User: The target is a bacterial DNA (cytosine-5-)-methyltransferase: MYKFIDLFCGIGGFRKALEAKGLECVFSSDIDKDVQEAYKRNFGDKPYGDITEISENKIPKHDILCAGFPCQSFSISGKRLGIDDINGRLFYEIIRISQTIYIIT

The starting minibinder is: ELPRLMLVRVPRKHRPFYRRQARLMRRHDRKEAKKLGLKRAPEIVLDFADSDEDEEDDEKQEERSIRNVAKRVDRFIEEEEAQ

Predicted structure:
Amino acid sequence: MYKFIDLFCGIGGFRKALEAKGLECVFSSDIDKDVQEAYKRNFGDKPYGDITEISENKIPKHDILCAGFPCQSFSISGKRLGIDDINGRLFYEIIRISQTIYIIT
Amino acid sequence: ELPRLMLVRVPRKHRPFYRRQARLMRRHDRKEAKKLGLKRAPEIVLDFADSDEDEEDDEKQEERSIRNVAKRVDRFIEEEEAQ
Repeated sequence: MYKFIDLFCGIGGFRKALEAKGLECVFSSDIDKDVQEAYKRNFGDKPYGDITEISENKIPKHDILCAGFPCQSFSISGKRLGIDDINGRLFYEIIRISQTIYIIT
Repeated sequence: ELPRLMLVRVPRKHRPFYRRQARLMRRHDRKEAKKLGLKRAPEIVLDFADSDEDEEDDEKQEERSIRNVAKRVDRFIEEEEAQ
């Protein structure tokens, strides 16, 4: 049985589609607490919160990594620079989580 | 362990940045796979939101992304079972 993880999982659209194909979700995360509660109601387990606080050693073995970055835009000017920096850091977290052979300096 | 497939939905804003990061990651993974004698490095698939800015409903974009991911996973399963 193929296993997947579901990062920035939202309400679980990817998980629903992949479980219908017989794959097993072994880890999920989303920092939004409202999303976490909705996900728990839909699937019976609560996603982990902030992926940046989770050691890659705690990530179960998986065949497929799914990640869905948020597409939110902040209103007005300088806040966009903050969201872009955050999204760039989240992409680095995906690299960290996905690689046992990738060395981060 | 290294995943076999990475499916990443990224915002269309800053598309060159995410492409550059994926390119660097693929290059690194290929080098490490070769050093370790692995048959292949993970495949990284970026799924960008449409860039036409037609104010498409977020639900419609989400459904398209889910469909694209599902198709790629079907191909992954076929490839694995053909081995």

Where do they meet?

Expert: The binder's strand pairs with the target's backbone from D63 to F69. Its first helix lies against target F91 and I95, and its second against target Y2, F14 and K21. All structures and binding effects here are computed estimates that experiments would have to confirm.

User: With the start as our reference, what does M6V do? This strand methionine rests against target L65 and S98.

Expert: The prediction hardly moves, so M6 stays. Valine keeps target L65 but loses S98, suggesting that the longer reach is dispensable.

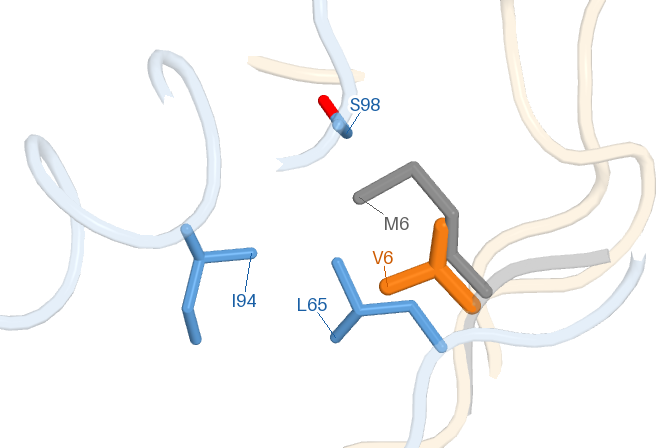
M6V is shown with the old side chain in gray, the new one in orange, and target L65, I94 and S98 in blue. In every panel, a dashed line is a polar contact in that particular model; the text follows the consensus of the predictions, so the two can differ.

User: And S65F, in the second helix? The serine touches target F14.

Expert: The modelled interface improves, and this variant becomes the reference. The ring meets target G13 as well as F14, and nearby contacts shift, with binder L7 also reaching F14. Phenylalanine probably covers this nonpolar patch better than a small polar side chain.

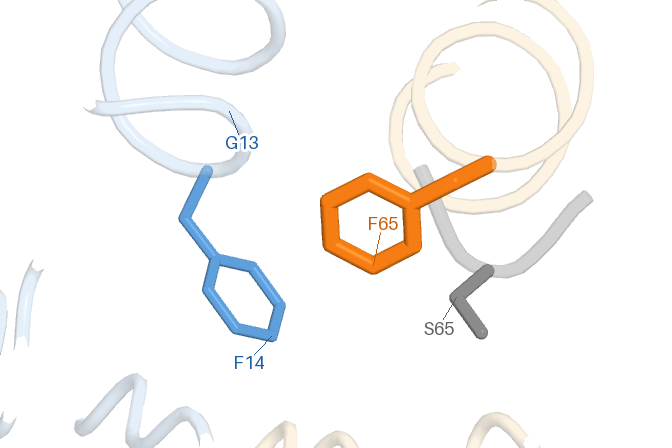
S65F is shown beside target G13 and F14.

User: On the same helix, D74 forms a salt bridge with target K21. What about D74F?

Expert: It scores level with the reference and is not kept. Phenylalanine finds no lasting partner, while binder E81 gains a hydrogen bond to target Y2. The salt bridge may contribute little, or its loss may be offset.

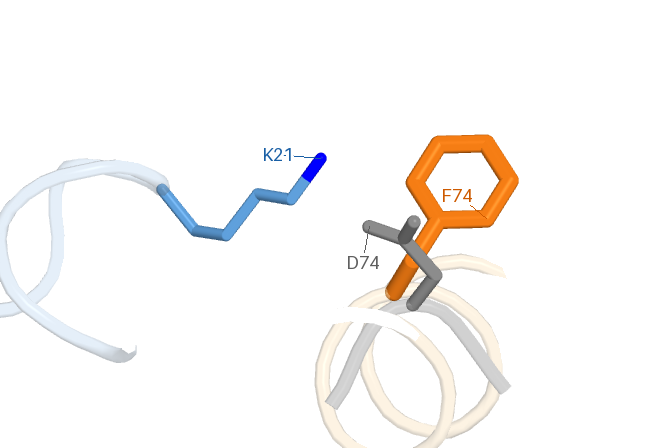
D74F is shown with target K21.

User: D29, in the first helix, has no consistent target contact. How does D29F fare?

Expert: It comes out ahead in the prediction and is carried forward. F29 settles against target I95 and S98, and binder H28 now touches I95 too. The gain likely comes from burying hydrophobic surface that a charged aspartate suits poorly.

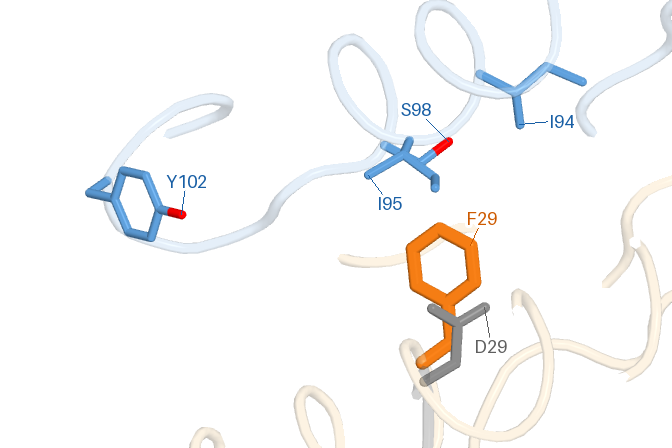
D29F appears with target I94, I95, S98 and Y102.

User: What about E1P? This terminal glutamate only grazes target K61 and T100.

Expert: The modelled interaction gets stronger, so P1 joins the reference. Proline nestles against target I59, K61 and H62. Its compact, rigid ring may fit this loop better than a flexible, charged side chain.

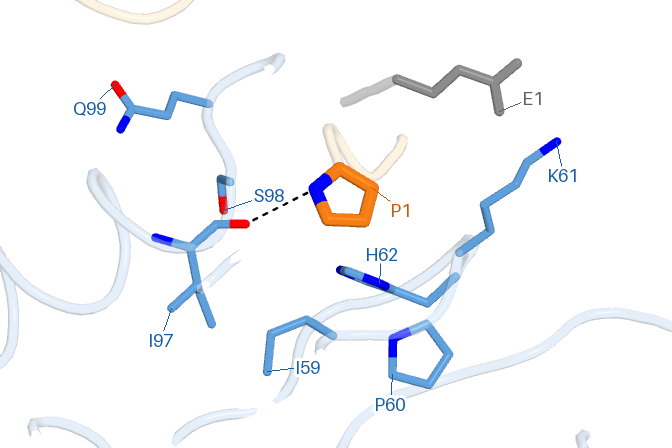
E1P is shown with the old binder overlaid on the new pose, near target I59, P60, K61, H62 and S98.

User: Loop residue H14 brushes target D84. Does H14N matter?

Expert: The prediction is essentially unchanged, and H14 remains. Asparagine sits against target D84 and hydrogen-bonds to it, but that bond may merely replace one with water.

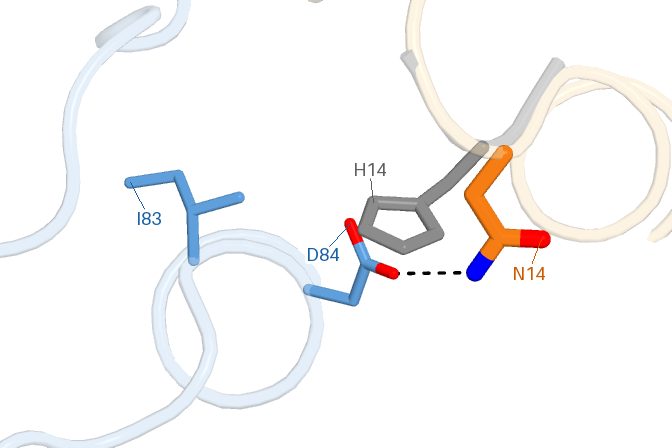
H14N is drawn beside target I83 and D84.

User: And F17H? This first-helix phenylalanine has only glancing contact with target D84 and G88.

Expert: It ties with the reference, which stands. Histidine just skims target D84 and N87, so probably neither ring contributes much.

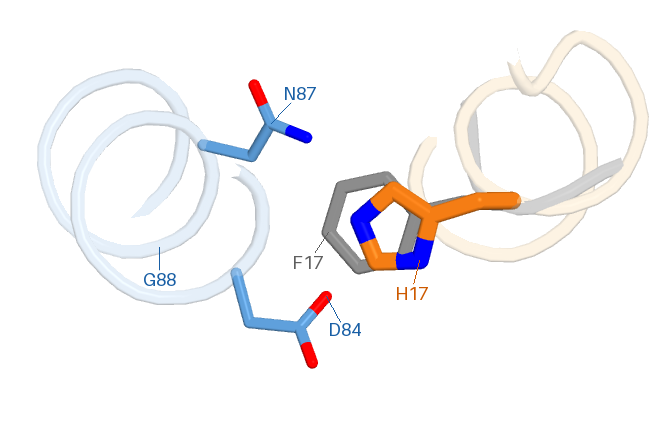
F17H appears with target D84, N87 and G88.

User: P3, in the loop before the strand, lies against target H62, I64 and L65. What happens with P3S?

Expert: The modelled interface deteriorates, so proline stays. Serine hydrogen-bonds to target H62 but gives up the packing against I64 and L65. The polar bond apparently cannot replace that nonpolar contact.

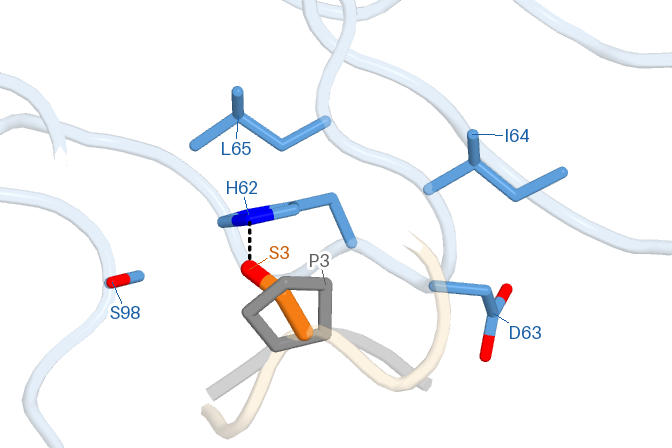
P3S is shown with target H62, D63, I64, L65 and S98.

User: Back at F17, with its faint contact to target D84 and G88, what does F17Y do?

Expert: It makes no appreciable difference to the prediction and is set aside. Tyrosine only brushes target D84 and N87, consistent with a position on the rim of the interface.

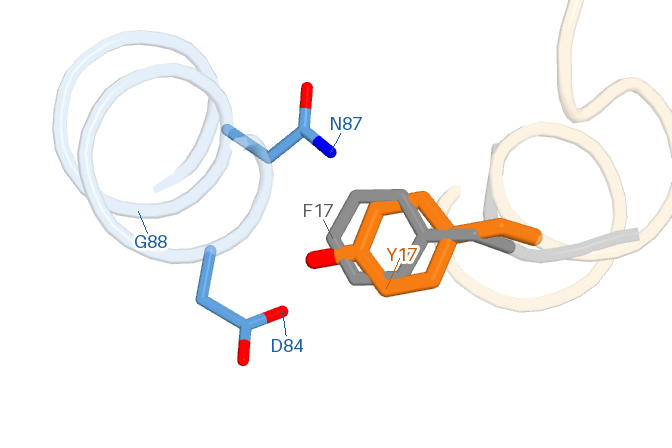
F17Y appears with target D84, N87 and G88.

User: F76, in the second helix, presses against target Y2 and I64. How about F76V?

Expert: This variant scores far below the reference, so F76 is retained. Valine makes no lasting target contact, and binder P1 and P3 lose some of their packing too. The large ring probably fills a space valine cannot, and may help seat the binder's N-terminus.

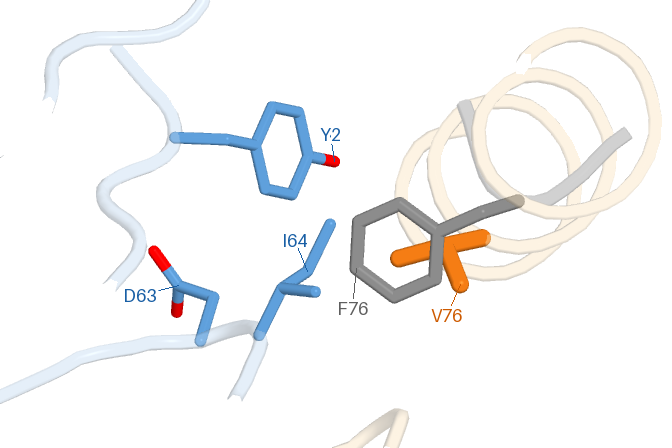
F76V is drawn with target Y2, D63 and I64.

User: Strand residue L5 touches target I64 and makes backbone hydrogen bonds with D63 and L65. What does L5K change?

Expert: The modelled interaction holds steady, and the reference keeps L5. Lysine loses the contact with target I64 but preserves the backbone bonds, which may matter more here than the side chain.

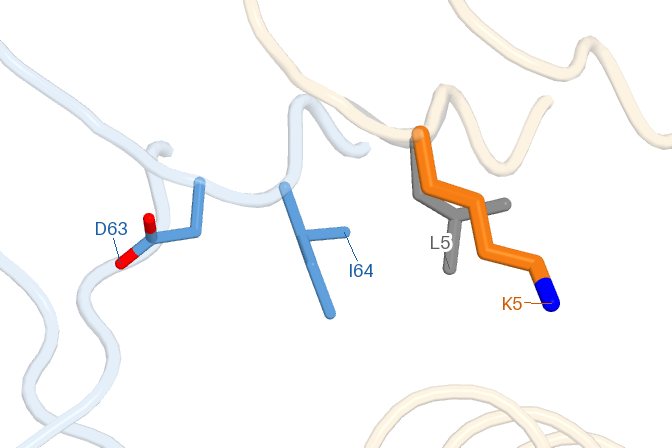
L5K is shown beside target D63 and I64.

User: And R4K, next door? The arginine meets target D63 through both a backbone hydrogen bond and a salt bridge.

Expert: The two come out about even, so R4 stays. Lysine retains the backbone bond without the salt bridge, suggesting that this charge pair adds little.

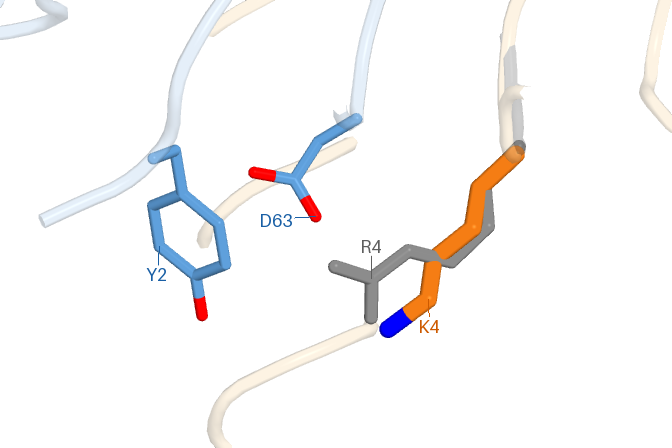
R4K appears with target Y2 and D63.

User: V8, on the strand, leans on target F69. What about V8W?

Expert: The modelled interaction gets much weaker, and the mutation is dropped. Tryptophan keeps target F69 and adds L90, but binder Y18 loses target F91 and binder P1 loses target K61. Its bulk may disturb how the rest of the binder sits.

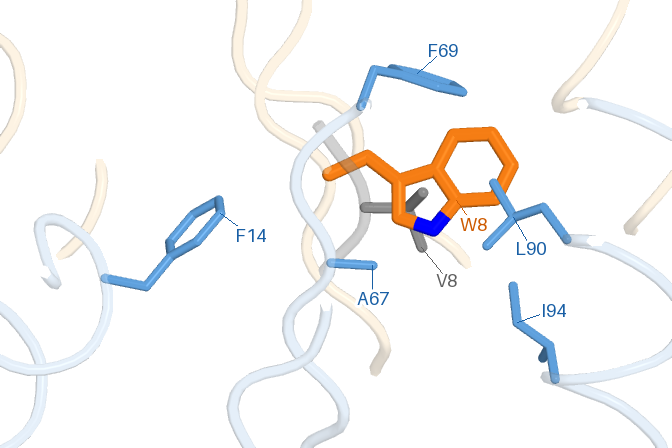
V8W is shown among target F14, A67, F69, L90 and I94.

User: How does P3A compare, replacing the proline that contacts target H62, I64 and L65?

Expert: It scores on a par with the reference, which keeps P3. Unlike serine, alanine holds on to target I64 and L65, so a small nonpolar side chain seems sufficient.

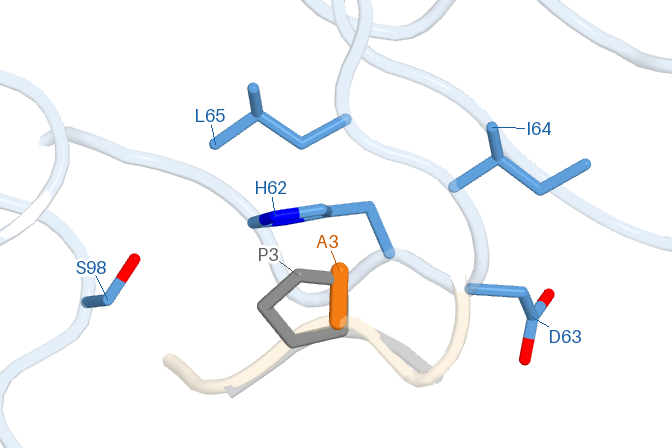
P3A is shown with target H62, D63, I64, L65 and S98.

User: In the second helix, I66 rests on target K16 and A17. What does I66T do?

Expert: Little changes in the prediction, and I66 remains. Threonine only grazes target A17, so the isoleucine's packing appears to be a minor contribution.

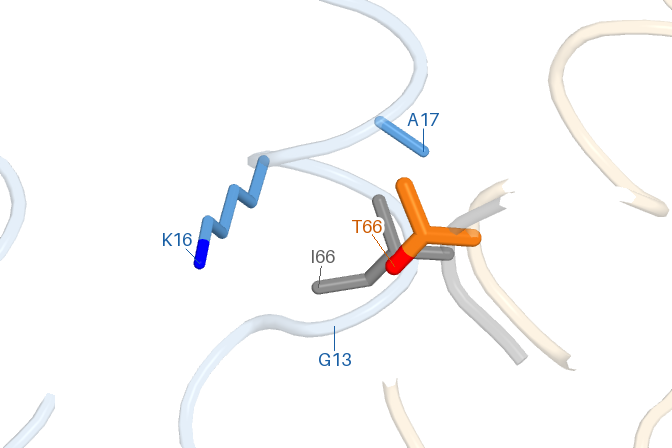
I66T is drawn beside target G13, K16 and A17.

User: F29 now sits against target I95 and S98. And F29W?

Expert: It comes out behind in the prediction, so F29 stays. Tryptophan keeps both partners and adds target Q99, so the contacts alone do not explain the result. The larger ring may simply fit less comfortably.

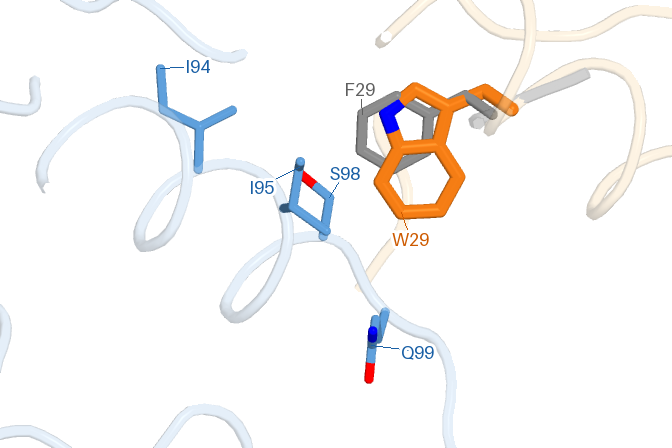
F29W appears with target I94, I95, S98 and Q99.

User: In the current reference, strand residue M6 touches target I94. What happens with M6F?

Expert: The modelled interface is about as good as before, and the mutation is not adopted. Phenylalanine reaches target L65 and S98 as well as I94. With valine also neutral, this position seems to accept hydrophobic side chains of various sizes.

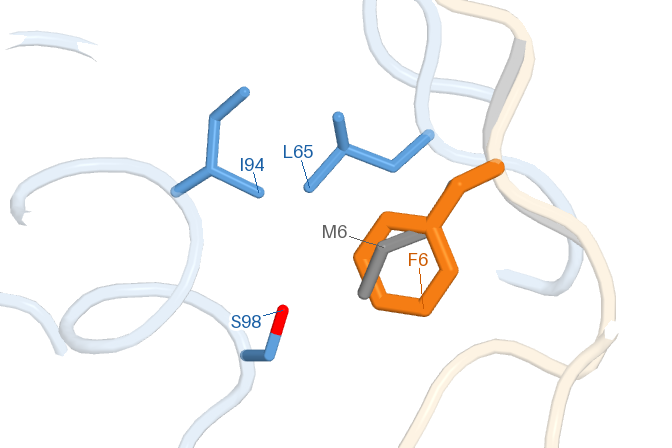
M6F is shown with target L65, I94 and S98.

User: Which design is best overall?

Expert: The one combining E1P, D29F and S65F, which scores far above the start and has a confidently predicted interface: PLPRLMLVRVPRKHRPFYRRQARLMRRHFRKEAKKLGLKRAPEIVLDFADSDEDEEDDEKQEERFIRNVAKRVDRFIEEEEAQ

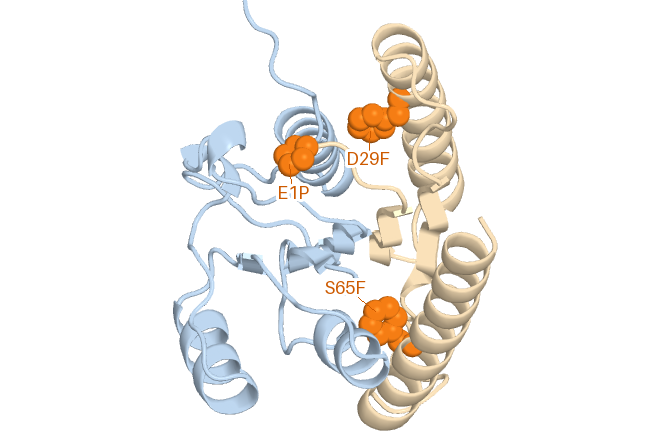
The final complex is shown with the target in pale blue, the binder in pale orange, and the side chains changed by E1P, D29F and S65F as orange spheres.

User: What does this target want from a binder?

Expert: The predictions favor a strand paired with the target's backbone from D63 to F69, flanked by well-fitted nonpolar packing. They favor phenylalanine at binder position 76 against target Y2 and I64, at 65 against target G13 and F14, and at 29 against target I95 and S98. Near target H62, they favor proline at binder position 1 and proline or alanine at 3.

Binder positions 4, 5, 6, 14, 17, 66 and 74 tolerate the mutations tried, without clear gain. The changes to avoid are shrinking F76 to valine, putting polar serine at 3, and enlarging V8 or F29 to tryptophan, which touches more of the target yet weakens the predicted interaction.